Interviewer: The target is an HTH lysR-type domain-containing protein from Lactococcus, possibly a single domain of it: MFALLETFIAVFETKSFTRAASQCFISQPTATVRIKKLEEELKVQLFSRGQHQEVIPTESAHLLYPKALKTLNDWNELQFSFKKSDA

The starting design is an 80-residue minibinder: SLLARYQSKKAIYDAIASVLDQQWNRVDRKSKKSKSKKKKKKYKKEMKAITAKISKVISQETGLDKQFLALLLQQLQNNQ

How does it sit?

Designer: All structures and binding effects here are computed, not measured. On the binder's first helix, Asp21 hydrogen-bonds to target Ser27 and Thr30, and Trp24 rests on target Pro29. On its second, Ile54, Ile58 and Thr62 follow the target helix from Thr30 to Lys37. Binder Asp65 hydrogen-bonds to the backbone of target Met1, and binder Lys66 forms a salt bridge with target Glu41. Further along, binder Phe68, Leu69, Leu72 and Leu76 cover target Phe2, Trp75, Leu78 and Phe82.

Interviewer: Is binding lower or higher after the binder replacements Lys66 to His and Leu76 to Ile?

Designer: Lower, as predicted. His66 still touches target Met1 but loses the salt bridge to Glu41, while Ile76 keeps the contact with target Phe82. Histidine is shorter and mostly neutral, so the missing charge pair is the likelier cause.

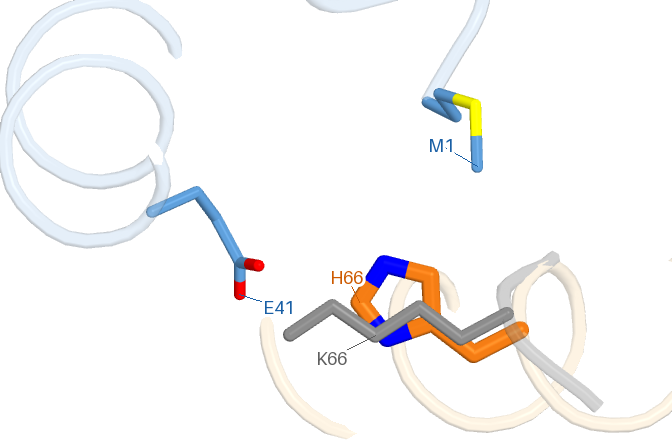
Binder Lys66 to His beside target Met1 and Glu41, with the old side chain gray, the new one orange and target residues blue. In every panel, a dashed line is a polar contact in that particular model; the text follows the consensus of the predictions, so the two can differ.

Interviewer: Would you estimate that Gln7 to Trp with Ser59 to Ala strengthens, weakens or preserves binding?

Designer: Weakens, by this estimate. Trp7 makes fuller contact with target Gln79, and Ala59, like the serine, only grazes target Lys37. However, binder Ile58, Lys66 and Leu76 lose contact with target Arg34, Met1 and Phe82 respectively, which may outweigh the gain.

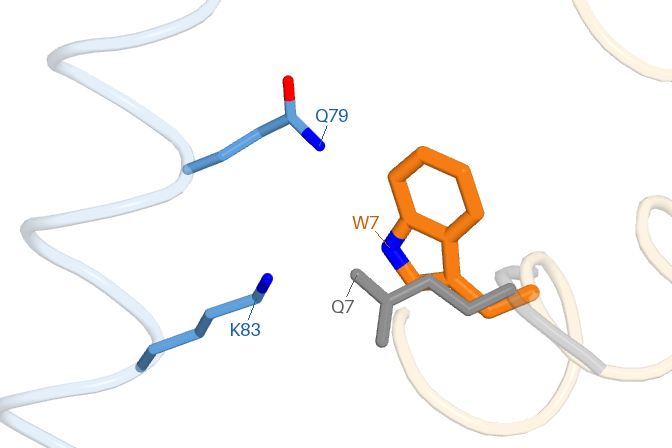
Binder Gln7 to Trp, with target Gln79 and Lys83.

Interviewer: Would switching to the Glu61 to Gln variant improve our hit?

Designer: Yes, a predicted improvement, and it becomes the working design. The contacts don't explain it: neither residue steadily touches the target, and binder Leu76 comes away from target Phe82.

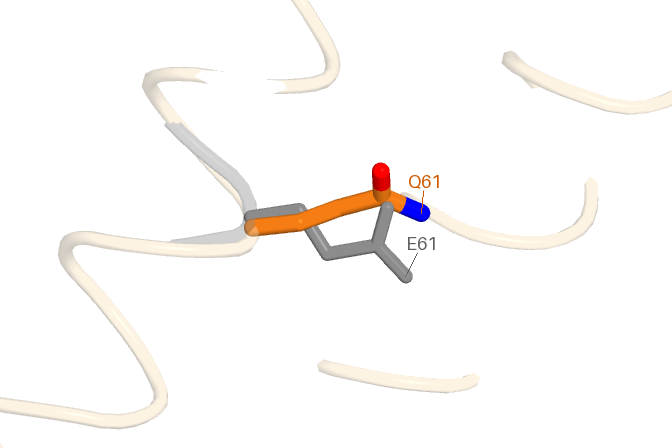
Binder Glu61 to Gln, with no target residue near enough to draw.

Interviewer: Is binding lower or higher after Thr62 to Ser and Asp65 to Tyr?

Designer: Much lower, in the prediction. Ser62 lacks threonine's methyl group and only brushes target Lys37 and Glu41, where Thr62 rests against that lysine. Tyr65 stays against target Met1 but loses the hydrogen bond to its backbone. Either loss could matter.

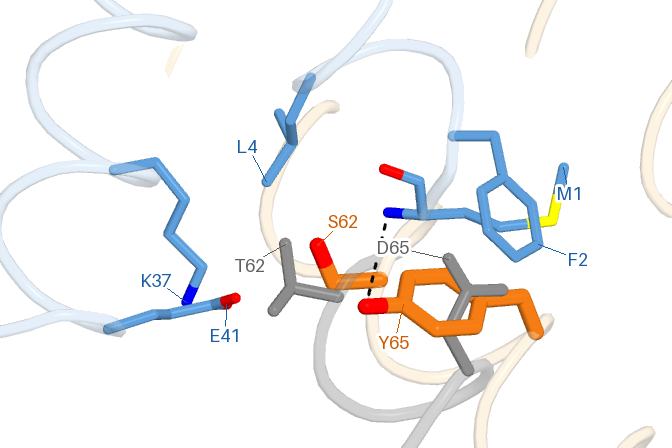
Binder Asp65 to Tyr and Thr62 to Ser, with target Met1, Phe2, Leu4, Lys37 and Glu41.

Interviewer: What is your best estimate for Gln61 to Glu with Lys66 to Ser?

Designer: It greatly weakens predicted binding. Ser66 has no lasting target contact, so the salt bridge to target Glu41 disappears. Glu61 makes no steady contact either, but it undoes the earlier gain, so both probably contribute.

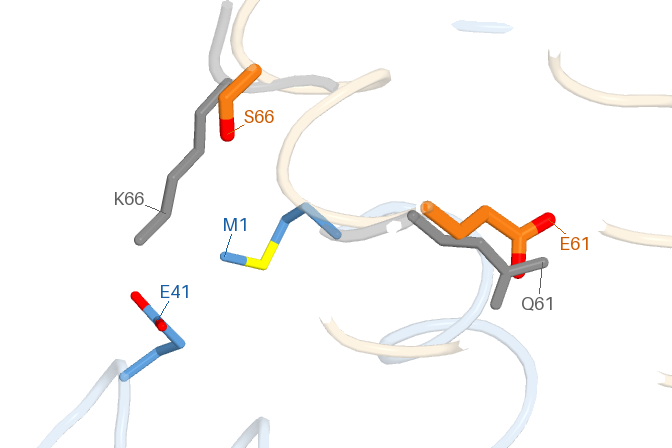
Binder Lys66 to Ser and Gln61 to Glu, with target Met1 and Glu41.

Interviewer: Would adopting Leu3 to Met and Thr62 to Val improve the working design?

Designer: Yes, a computed improvement, and both carry forward. Met3 keeps leucine's contact with target Phe82 and adds Gln79. Val62 has a methyl in place of threonine's hydroxyl, and meets target Met1 and Leu4 as well as Lys37. That spot seems to suit a nonpolar side chain, though the credit can't be divided between the replacements.

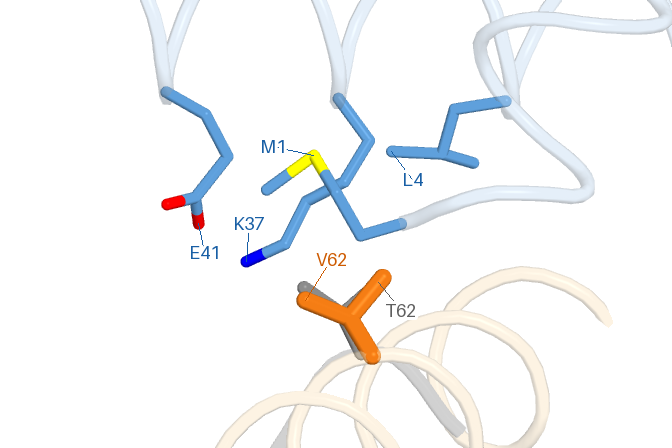
Binder Thr62 to Val, with target Met1, Leu4, Lys37 and Glu41.

Interviewer: Is binding lower or higher after Trp24 to Tyr and Ile58 to Asp?

Designer: Far lower, by prediction. In the working design, Trp24 lies on target Pro29, and Ile58 against target Val33, Arg34 and Lys37. The variant can't be placed reliably, so its contacts are unknown. Burying a charge beside the target's valine may be costly, even with basic residues nearby.

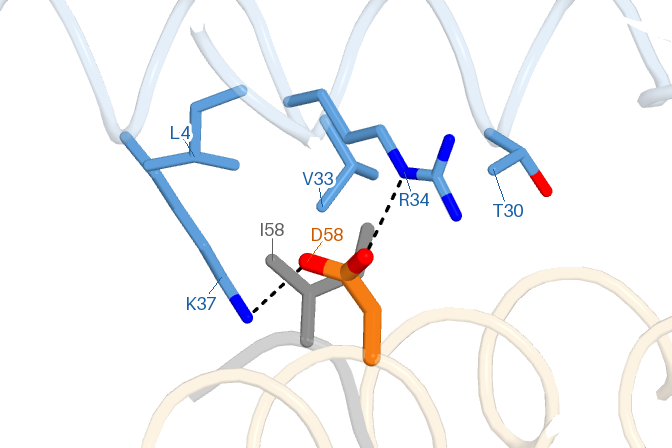
Binder Ile58 to Asp, with target Leu4, Thr30, Val33, Arg34 and Lys37.

Interviewer: Does Asp65 to Trp strengthen, weaken or preserve binding?

Designer: Weakens, by this estimate. In the working design, Asp65 hydrogen-bonds to the backbone of target Met1 and Phe2. Tryptophan touches both, plus target Trp75, but makes neither bond. Nearby contacts also rearrange, with binder Tyr6, Val62 and Leu69 each losing a partner. Bulk appears to be a poor substitute for those bonds.

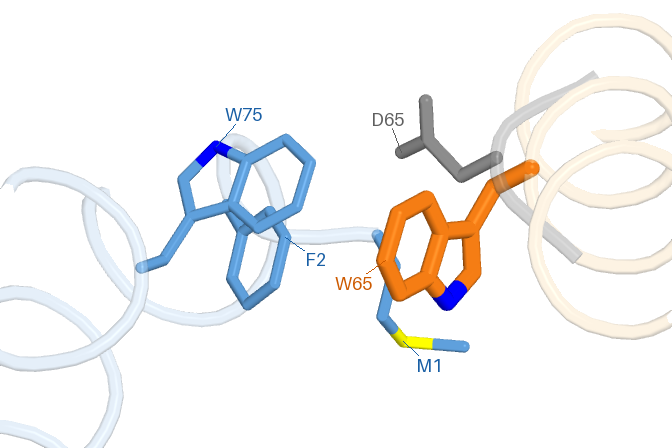
Binder Asp65 to Trp, with target Met1, Phe2 and Trp75.

Interviewer: Would a variant with Asn25 to His and Val62 to Ala improve our hit?

Designer: No, a large predicted setback. His25 sits more fully against target Ser27, and binder Ile58 gains target Thr30. But Ala62 loses target Leu4 and hardly reaches Met1 and Lys37, suggesting that alanine is too small for the space.

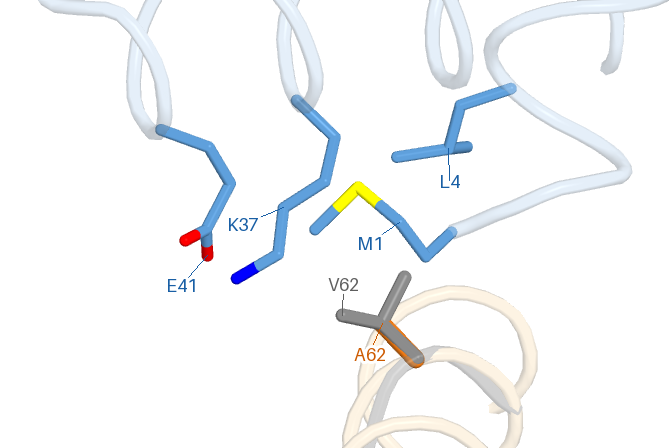
Binder Val62 to Ala, with target Met1, Leu4, Lys37 and Glu41.

Interviewer: Is binding lower or higher after Ser1 to Asp and Tyr6 to Lys?

Designer: Much lower, as modelled. Asp1 loses serine's hydrogen bond to target Asp86, which may repel it, and Lys6 loses tyrosine's contact with target Trp75. The binder shifts and finds some new contacts, but its Met3 leaves target Gln79 and Phe82, and its Lys66 salt bridge breaks.

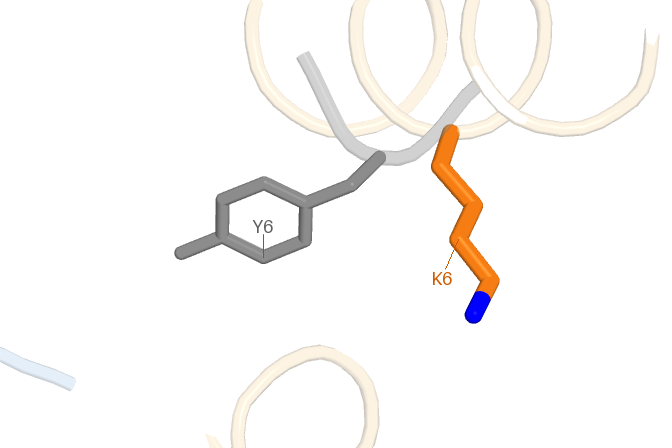
Binder Tyr6 to Lys, with the old binder overlaid on the new pose and no target residue near enough to draw.

Interviewer: What do you estimate Gln7 to Arg with Val62 to Met does to binding?

Designer: Roughly preserves it, by this estimate, so the working design stays. Arg7 hydrogen-bonds to the backbone of target Gln79, a residue the glutamine only skims. Met62 keeps target Leu4 and Lys37 but loses Met1, while binder Ser55 and Ser59 gain hydrogen bonds to that lysine. Gains and losses may cancel.

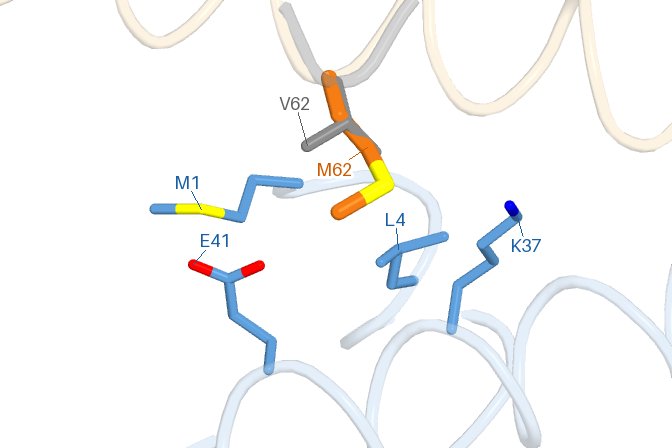
Binder Val62 to Met, with target Met1, Leu4, Lys37 and Glu41.

Interviewer: Would taking Val62 to Thr and Lys66 to Ser improve the working design?

Designer: No, a major setback in the prediction. Thr62 retains target Lys37 but gives up Met1 and Leu4, and Ser66 drops the salt bridge to target Glu41. Binder Leu69 also leaves target Phe2. Lost packing and lost charge pairing plausibly add up.

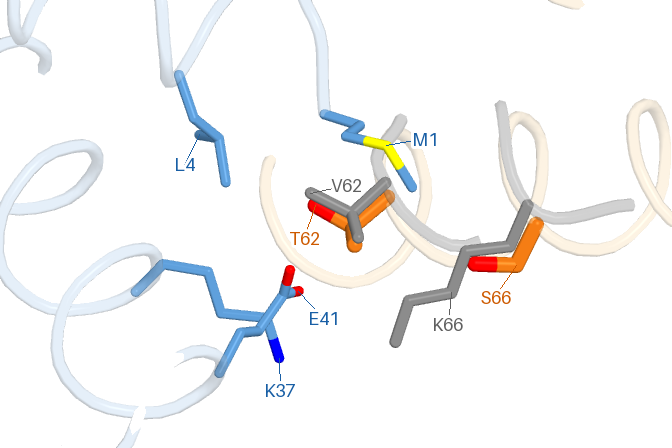
Binder Val62 to Thr and Lys66 to Ser, with target Met1, Leu4, Lys37 and Glu41.

Interviewer: Is binding lower or higher after Ile58 to Met and Phe68 to Met?

Designer: Predicted binding is far lower. Met58 keeps target Val33 and Arg34 but trades Lys37 for Leu4. Met68 scarcely meets target Trp75, where phenylalanine lies against it. Binder Leu72, Gln75 and Leu76 gain contacts, while binder Met3, Val62 and Leu69 lose some. Flexible methionines may fit less well than a branched side chain and an aromatic ring.

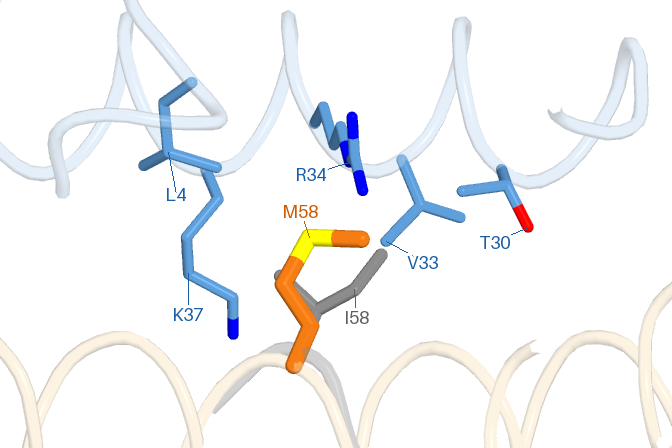
Binder Ile58 to Met, with target Leu4, Thr30, Val33, Arg34 and Lys37.

Interviewer: Would you expect Tyr6 to Phe to strengthen, weaken or preserve binding?

Designer: Weaken it, by this estimate. Phe6 doesn't hold tyrosine's contact with target Trp75, although binder Leu72 picks that residue up. Binder Met3 also loses target Gln79. Only a hydroxyl is removed, so that group may help position the ring.

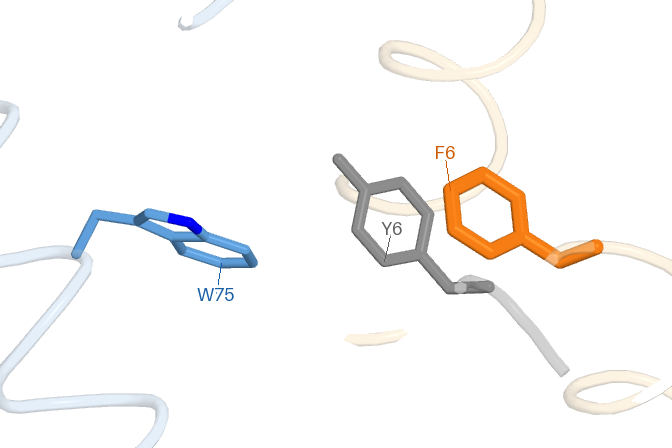
Binder Tyr6 to Phe, with target Trp75.

Interviewer: Would switching to Ala17 to Gly with Ile58 to Val improve our hit?

Designer: Yes, a predicted improvement, and both join the working design. Neither alanine nor glycine at 17 has a steady target contact. Val58 keeps target Val33, Arg34 and Lys37, while binder Ile54 gains target Val33 and binder Leu72 loses target Leu78. A smaller side chain with the same branching near the backbone may let the helices settle together, but its effect isn't isolated.

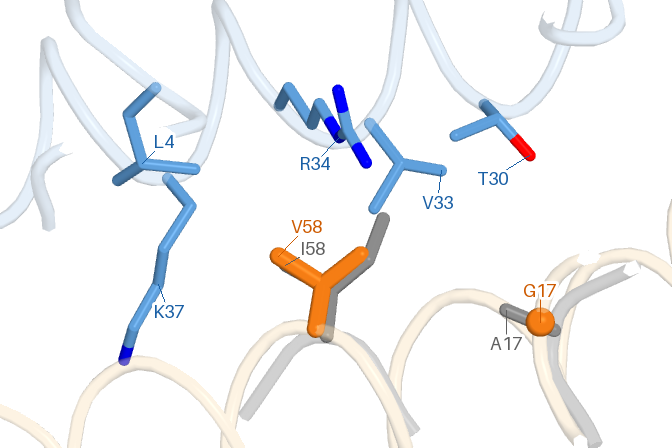
Binder Ile58 to Val and Ala17 to Gly, with target Leu4, Thr30, Val33, Arg34 and Lys37.

Interviewer: Is binding lower or higher after Ile54 to Leu and Ser59 to Gly?

Designer: Lower, as computed. Leu54 touches target Pro29 instead of Thr30 and Val33, and position 59 remains in only faint contact with target Lys37. Leucine's different branching may fit less well, and glycine may loosen this helix.

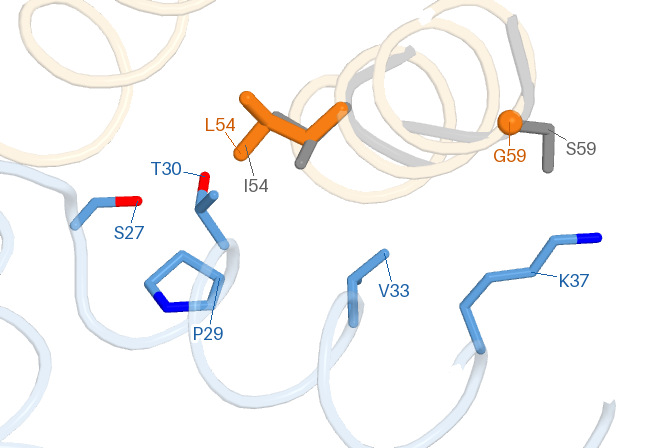
Binder Ile54 to Leu and Ser59 to Gly, with target Ser27, Pro29, Thr30, Val33 and Lys37.

Interviewer: Which design is best overall?

Designer: The one carrying Leu3 to Met, Ala17 to Gly, Ile58 to Val, Glu61 to Gln and Thr62 to Val. It is predicted to bind far better than the start, with a confidently modelled interface.

Its sequence is: SLMARYQSKKAIYDAIGSVLDQQWNRVDRKSKKSKSKKKKKKYKKEMKAITAKISKVVSQQVGLDKQFLALLLQQLQNNQ

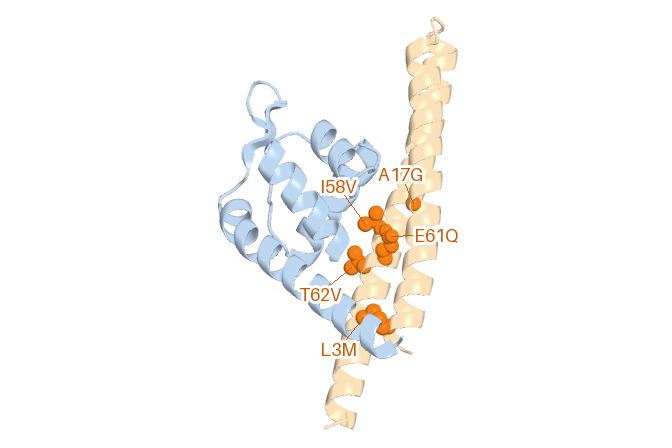
The whole final complex, with the target pale blue, the binder pale orange and side chains that differ from the start as orange spheres.

Interviewer: What does this target want from a binder?

Designer: The predictions favor compact, branched, nonpolar side chains on the binder's second helix: Ile54 against target Thr30 and Val33, Val58 against target Val33, Arg34 and Lys37, and Val62 against target Met1, Leu4 and Lys37. Beside these, they favor binder Asp65 for the backbone of target Met1 and Phe2, and binder Lys66 for target Glu41. Binder Tyr6 and Phe68 supply rings for target Trp75, binder Met3 spans target Gln79 and Phe82, and glutamine is preferred to glutamate at binder position 61. Binder Asp21 and Trp24 hold the target's Ser27 to Thr30 stretch in both the starting and final designs, though neither is varied alone.

The predictions argue against aromatics at binder position 65, losing the positive charge at 66, or replacing Tyr6. They also disfavor aspartate or methionine at 58 and tiny or polar residues at 62, where methionine seems tolerated. Most of this rests on paired replacements, so the clearest single preferences are binder Gln61 over Glu, Asp65 over Trp and Tyr6 over Phe.